# Editing a minibinder against a Crocinitomix DUF1987 protein

The target was a DUF1987 domain-containing protein from Crocinitomix.

Target sequence: MQFEIKPTLKTPHVLLNNEDGLILIAGISIPEDPYTFYTPFNQELESYFNQSPTKTVFEFKLEYFNTSSTLVIRNILKFLAEKTNNSDILVKWYYEEYDEDMKVAGEEFDTLIKPLNISLIAVKEFK

Starting binder sequence: QVSALAIFKERIEDAVLENLAKYEDDKKVREILKQILRALDSNSPSALEDILELLKEFAEVVKKQ

This is the structural model for those sequences.
């Protein structure tokens, strides 16, 4: 089964595919209330890991996110870090080559959130 | 209670997002627009000055289109 939140101009596309162990957050994250926006996804994420998945790939393809989204992203990453004892988790942080701020954000998360494995991936463009 | 400043910032933010949709393939324009979003989100005392400079840069780059 696949959980999905469709993108808007201010909120990202969110996908969680239980069968493939694939999770995606993509686009722009500037929700008016990040807590309310992300709560349904956080609940699905918890339910997903309660099923004891073997391998998970979590992709971040964020073009931009605001400061209030930073806390939510950090909490998601902390949750993932807690699950690494029982699951193989790879976080892929994509950034466009010209976007130094998004690259630095990924580097800072990678430094802060151990033992989580965060792979920084440069692309020429998201599309 | 919603302040006049908050409403103003929201309207600028909406305009920037509409322009991001318009300039899907122009990386230079998109980077300037994202910097404006970052400045709108900032509590820096220089935020308004930064936004003004970025708007000038946006206008210059778009004019060269």
């Amino acid at each position: 089964m696949q959980f999905e939140i469709k993108p808007t101009l201010k909120t990202p596309h969110v996908l969680l595919n239980n069968e493939d162990g694939l999770i995606l957050i993509a686009g722009i994250s500037i929700p008016e209330d990040p807590y309310t926006f992300y709560t349904p996804f956080n609940q699905e994420l918890e339910s997903y890991f309660n099923q004891s998945p073997t391998k998970t790939v979590f992709e971040f393809k964020l073009e931009y996110f605001n400061t209030s989204s930073t806390l939510v992203i950090r909490n998601i990453l902390k949750f993932l870090a807690e699950k690494t004892n029982n699951s193989d988790i790879l976080v892929k942080w994509y950034y466009e080559e010209y976007d130094e701020d998004m690259k630095v954000a990924g580097e800072e998360f990678d430094t802060l959130i151990k033992p989580l494995n965060i792979s920084l991936i440069a692309v020429k463009e998201f599309k | 209670q919603v302040s006049a400043l908050a409403i103003f910032k929201e309207r600028i933010e909406d305009a920037v997002l509409e322009n991001l949709a318009k300039y899907e393939d122009d990386k230079k324009v998109r980077e300037i627009l994202k910097q404006i979003l970052r400045a709108l989100d900032s509590n820096s005392p220089s935020a308004l000055e930064d936004i003004l400079e970025l708007l000038k840069e946006f206008a210059e780059v778009v004019k060269k289109q």

All structures and outcomes were computed rather than measured, with each edit's effect inferred from a predicted interface.

## 1. R30->Y/D41->V

Predicted affinity fell sharply with R30->Y/D41->V, and the starting design remained the reference. In the binder's second helix, R30 had formed a salt bridge with target E63, while D41 had rested against target N66 and hydrogen-bonded to T67. Tyrosine lacks the positive charge, and valine's side chain cannot hydrogen-bond. The complex could not be modelled reliably, and neither edit could be singled out.

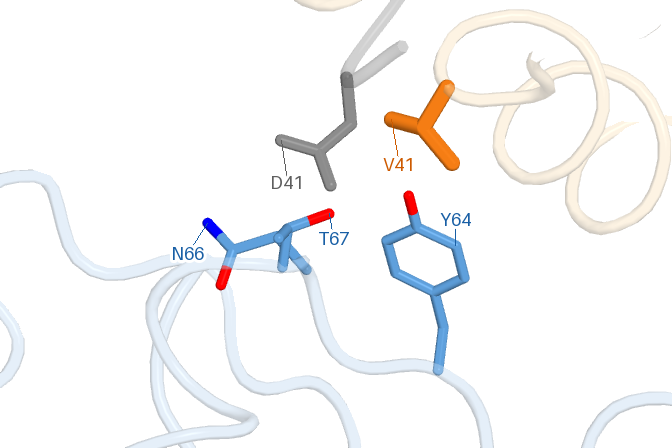
Binder edit D41->V, with the old side chain in gray, the new one in orange and target Y64, N66 and T67 in blue. Throughout, dashed lines are the polar contacts of just the one model drawn; some don't hold up in repeat predictions, and the text doesn't count them.

## 2. L17->Y/R30->I

L17->Y/R30->I was expected to reduce affinity greatly. Binder L17, in the first helix, had lain against target K10 and I28. A larger tyrosine may have crowded that spot, while isoleucine could not replace the salt bridge from binder R30 to target E63. Without a dependable binding mode, both explanations stayed tentative.

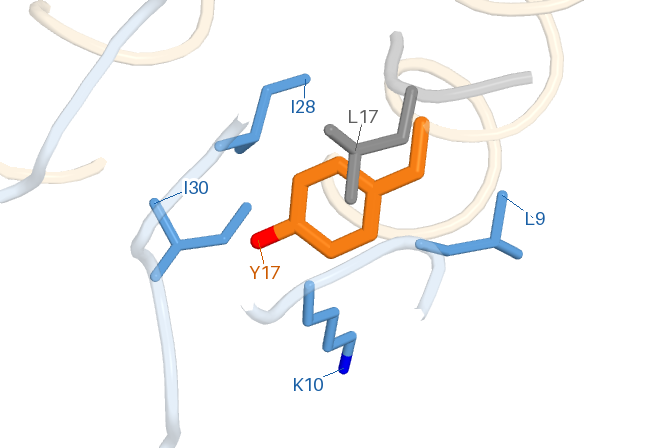
Binder edit L17->Y beside target L9, K10, I28 and I30.

## 3. R30->E

R30->E left predicted affinity essentially unchanged and was not kept. The charge reversal removed the salt bridge to target E63 and put an acid near target E96, but added a hydrogen bond to target Y98. Binder K27 also traded its hydrogen bond to the target K124 backbone for a salt bridge with E96. These changes may have balanced, suggesting that arginine itself was dispensable here.

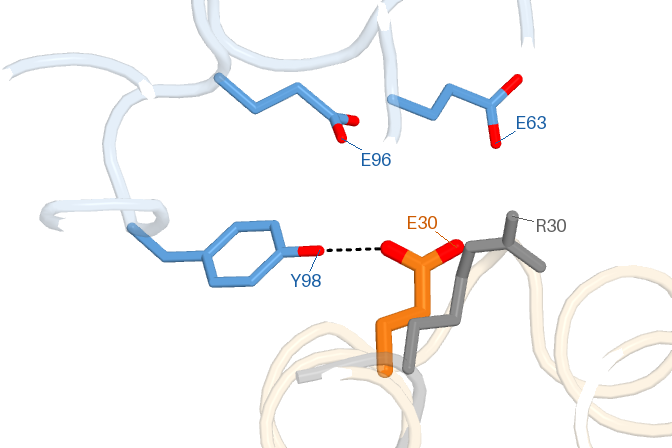
Binder edit R30->E with target E63, E96 and Y98.

## 4. E13->R

The predicted effect of E13->R was negative. On the binder's first helix, E13 had formed a salt bridge with target K10, whereas arginine leaned against target I30. That contact probably did not repay the loss of an opposite charge beside the lysine.

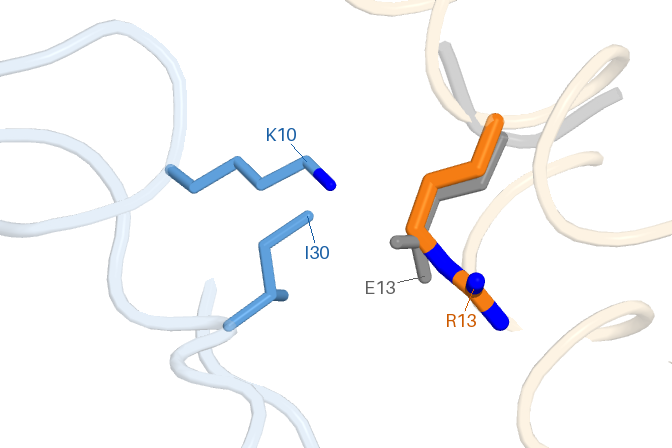
Binder edit E13->R near target K10 and I30.

## 5. D41->R

With D41->R, predicted affinity decreased steeply. The binder's aspartate had hydrogen-bonded to target T67, including its backbone, and the arginine variant had no reliable placement. A short carboxylate suits a backbone NH group, whereas arginine is long and donates hydrogen bonds. This lone edit suggested that D41 served as an anchor.

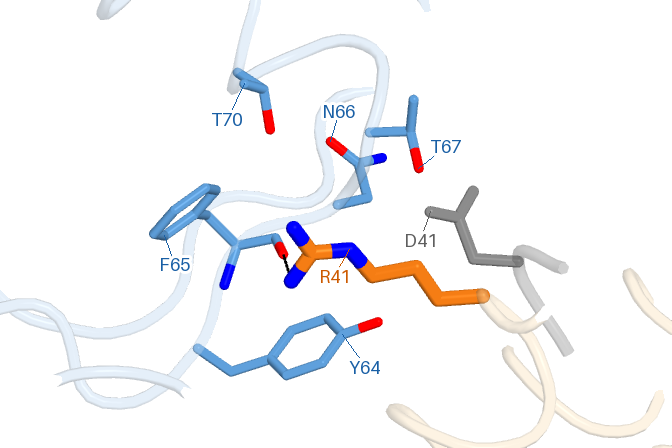
Binder edit D41->R with target Y64, F65, N66, T67 and T70.

## 6. E13->R/K27->F

Together, E13->R/K27->F were expected to hurt binding. Binder R13 again gave up the salt bridge to target K10 for contact with I30. In the binder's second helix, F27 preserved the lysine's contact with target Y98 but lost its hydrogen bond to the K124 backbone. E13->R had been unfavorable alone, so phenylalanine offered no rescue, though its own cost was unclear.

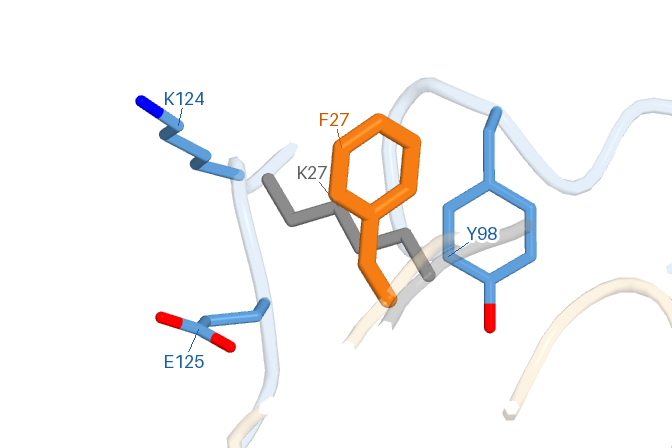
Binder edit K27->F beside target Y98, K124 and E125.

## 7. L17->V

Predicted affinity rose with L17->V, and this design became the reference. Leucine had touched target K10 and I28, while the shorter valine sat against L9 and K10. Elsewhere, binder E13 settled against target K10 and binder K27 gained a salt bridge to target E125, although binder K34 lost one to target E96. The smaller side chain may have let the first helix fit the target loop more closely.

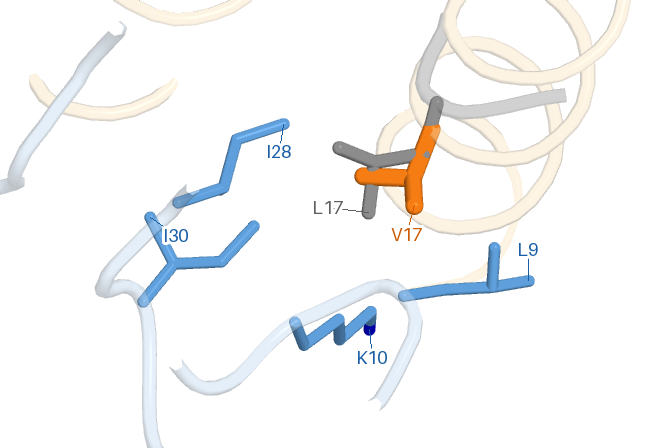
Binder edit L17->V among target L9, K10, I28 and I30.

## 8. L37->W/D41->K

L37->W/D41->K had a strongly negative predicted effect. Binder L37, in the second helix, had met target Y64 through both side-chain contact and a backbone hydrogen bond, and binder D41 had held target T67. No trustworthy arrangement emerged for the variant. Tryptophan may have been too bulky, but design 5 suggested that a long, positive residue at 41 could be enough to explain the drop.

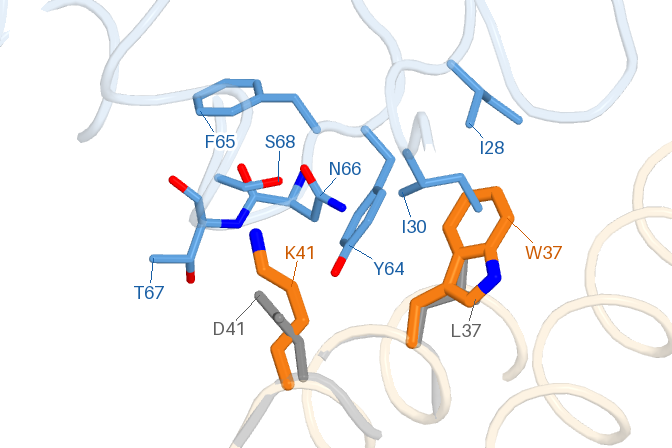
Binder edits L37->W/D41->K laid onto the reference's pose, with target I28, I30, Y64, N66 and T67 among the residues drawn.

## 9. A21->L/D25->E

Predicted affinity held about steady under A21->L/D25->E, so the reference stood. Binder position 21, in the first helix, only grazed target L9 with either side chain. In the binder's loop, D25 had lacked a steady partner, and the longer glutamate approached the like charge of target E125. Binder K27 lost its salt bridge to that residue, while binder R30 gained bonds to target E96 and Y98, perhaps in compensation.

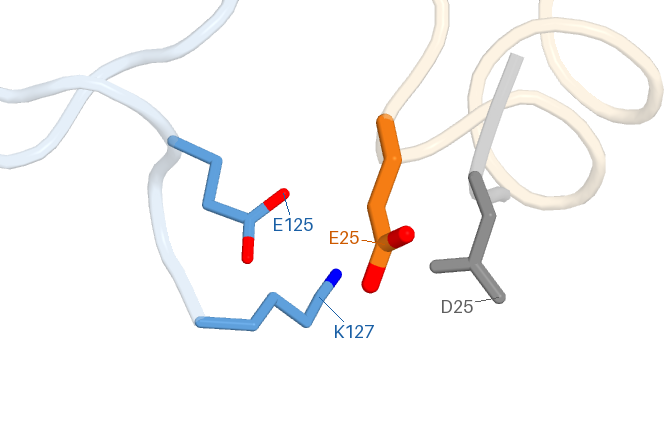
Binder edit D25->E near target E125 and K127.

## 10. K27->E/R38->K

K27->E/R38->K was expected to enhance affinity, and both second-helix edits entered the reference. Binder E27 stayed against target Y98, but lost the salt bridge to E125 and lay near the acidic E97. Binder K38 preserved arginine's salt bridge to target D101 and now met Y64 through a backbone hydrogen bond instead of packing. Meanwhile, binder R30 gained a salt bridge to target E96 and a hydrogen bond to Y98. That rearrangement may have outweighed the poorer charge match at 27, but neither edit was tested alone.

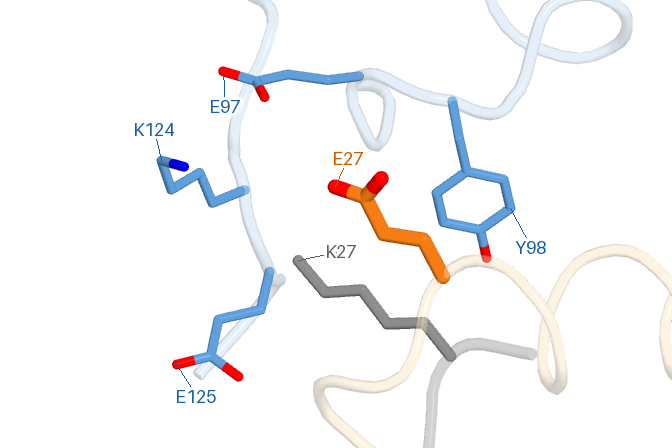
Binder edit K27->E with target E97, Y98, K124 and E125.

## 11. V2->K

The predicted effect of V2->K was neutral, and the reference was retained. Near the binder's N-terminus, valine had made no lasting target contact, whereas lysine formed a salt bridge with target E32. An ion pair on a mobile chain end may be worth little, since water competes for both charges.

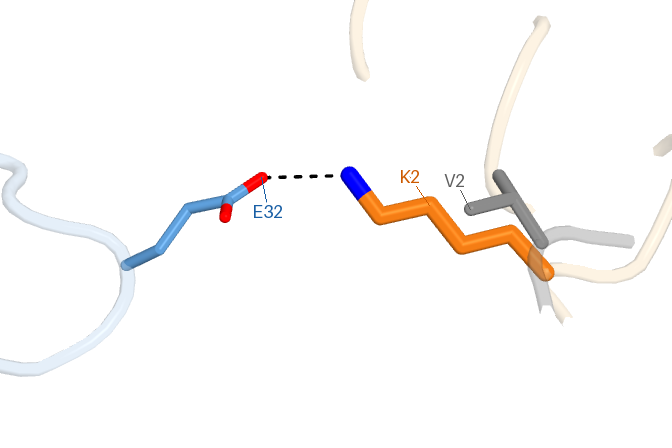
Binder edit V2->K beside target E32.

## 12. V2->K/E24->R

With V2->K/E24->R, predicted affinity increased, and the pair was carried forward as the reference. Binder K2 again paired with target E32. In the binder's loop, E24 had only skimmed target E96, E125 and K127, but arginine formed a salt bridge with target E63 and a hydrogen bond to the F126 backbone. Because V2->K alone had changed little, the gain probably came from placing arginine in this acidic patch, although the edits may have cooperated.

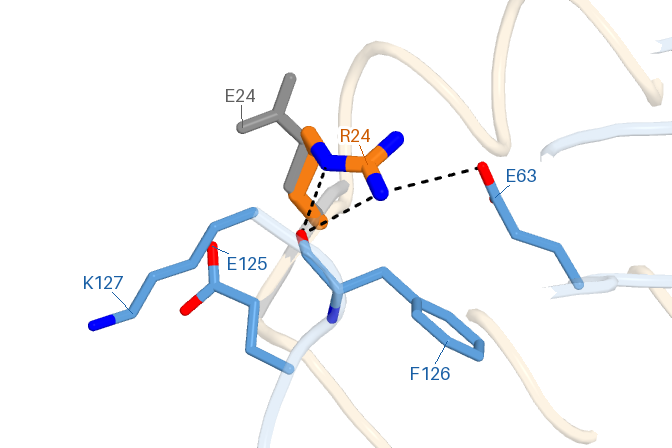
Binder edit E24->R with target E63, E125, F126 and K127.

## 13. L37->Q/K38->V

L37->Q/K38->V was expected to hurt binding severely. Binder L37 had nestled against target I30 and Y64, and binder K38 had paired with target D101. Glutamine brought a polar amide to a hydrophobic contact, and valine removed the positive charge. Either could have mattered, but the modelled complex was too uncertain to show new contacts.

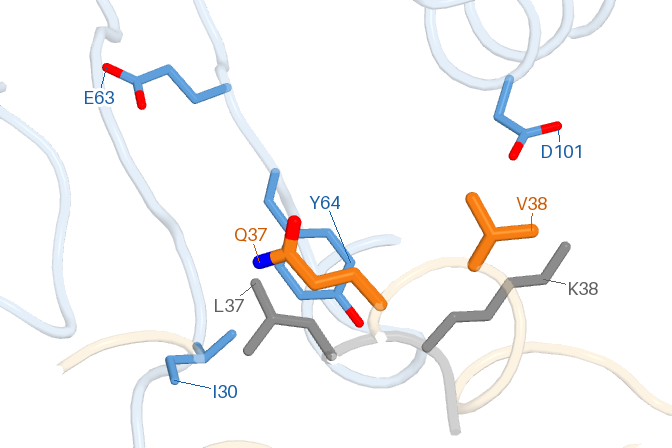
Binder edits L37->Q/K38->V with target I30, E63, Y64 and D101.

## 14. D25->R/L37->F

Predicted affinity fell after D25->R/L37->F. Binder R25 turned a marginal contact with target E125 into a salt bridge. Binder F37 still lay against target I30 and Y64, but its backbone hydrogen bond to Y64 was gone. On the first helix, binder D14 and E18 lost contact with target L9, and binder V17 with target I28. The larger ring may have displaced the binder, though the edits' effects were not separated.

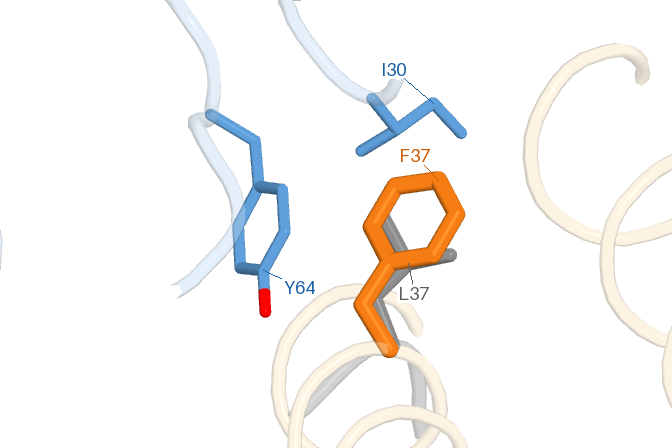
Binder edit L37->F against target I30 and Y64.

## 15. L37->G

L37->G was expected to reduce affinity. Glycine kept the backbone hydrogen bond to target Y64 but had no side chain to cover I30 and Y64. Binder L20 gained contact with target I28, while binder K2 lost target E32 and binder D14 and E18 came away from target L9. The backbone bond was apparently not enough without leucine's hydrophobic bulk, and glycine may also have loosened the helix.

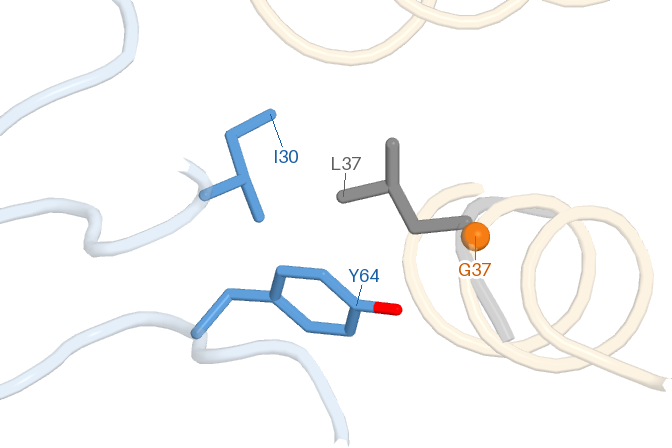
Binder edit L37->G beside target I30 and Y64.

## 16. E31->Q/D41->S

For E31->Q/D41->S, the predicted effect was negative. In the binder's second helix, Q31 rested on target Y98 as glutamate had. Binder S41 only brushed target Y64 and T67, without aspartate's hydrogen bonds, and first-helix contacts with target L9 and I28 thinned. Position 41 was the likelier cause, since serine is shorter and uncharged, but that edit was not isolated.

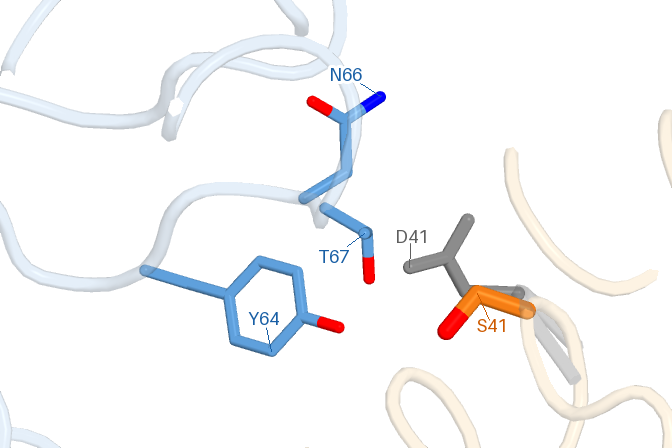
Binder edit D41->S near target Y64, N66 and T67.

## 17. E13->D/K38->I

Predicted affinity decreased with E13->D/K38->I. Binder E13 had lain along target K10 and I30 and formed a salt bridge with K10, but aspartate hardly reached either. Binder I38 lost lysine's salt bridge to target D101 and the backbone hydrogen bond to Y64. Binder V17 and K34 also slipped from target K10 and Y64, respectively. Lost reach at 13 and lost charge at 38 could each have contributed.

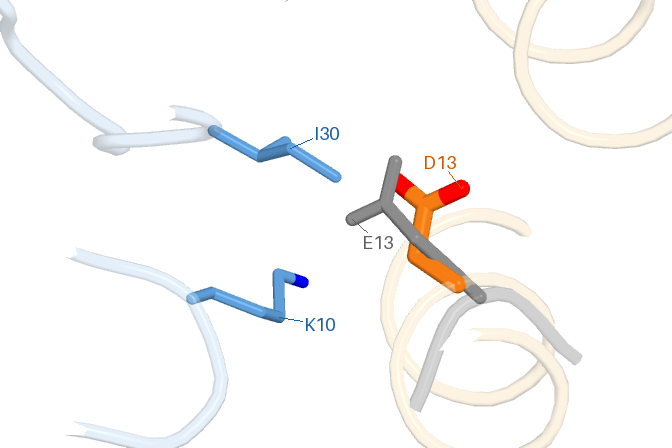
Binder edit E13->D with target K10 and I30.

## The final design and what the target favored

Design 12 was the best overall. It carried V2->K/L17->V/E24->R/K27->E/R38->K, with a confidently modelled interface and a predicted affinity far above that of the start.

Final binder sequence: QKSALAIFKERIEDAVVENLAKYRDDEKVREILKQILKALDSNSPSALEDILELLKEFAEVVKKQ

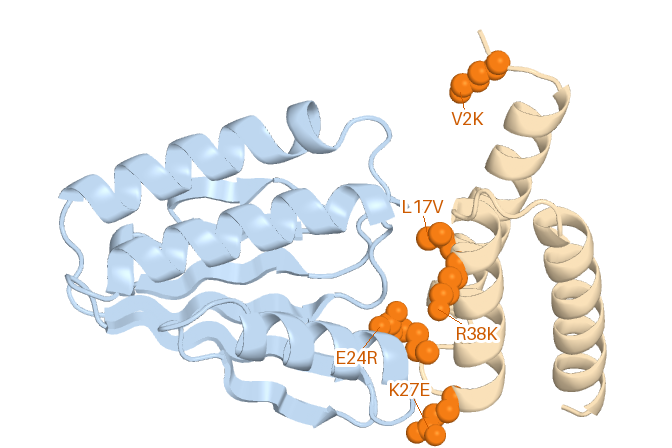
The whole final complex, with the target in pale blue, the binder in pale orange and side chains that differ from the start as orange spheres.

The predictions favored a second helix anchored by aspartate at binder position 41, hydrogen-bonded to target T67, and leucine at 37, covering target I30 and Y64. On the first helix, they preferred a compact valine at binder position 17 and a glutamate at 13 long enough to reach target K10, which binder D14 also engaged.

Opposite the target's acidic residues, the favored design was largely positive. Binder R24 met target E63, binder K38 met target D101, and binder K34, which was never edited, met target E96 and D99. Charge matching was only a partial guide, however: binder position 30 tolerated reversal in the starting design, E27 was accepted beside a target acid, and the salt bridge from binder K2 added little alone.

The predictions argued against replacing binder D41, especially with a long, positive side chain, against reversing the charge at 13, and against removing the side chain at 37. Aromatic or polar residues at 37, hydrophobic residues at 38 and tyrosine at 17 also appeared only in disfavored designs, although each came with another edit.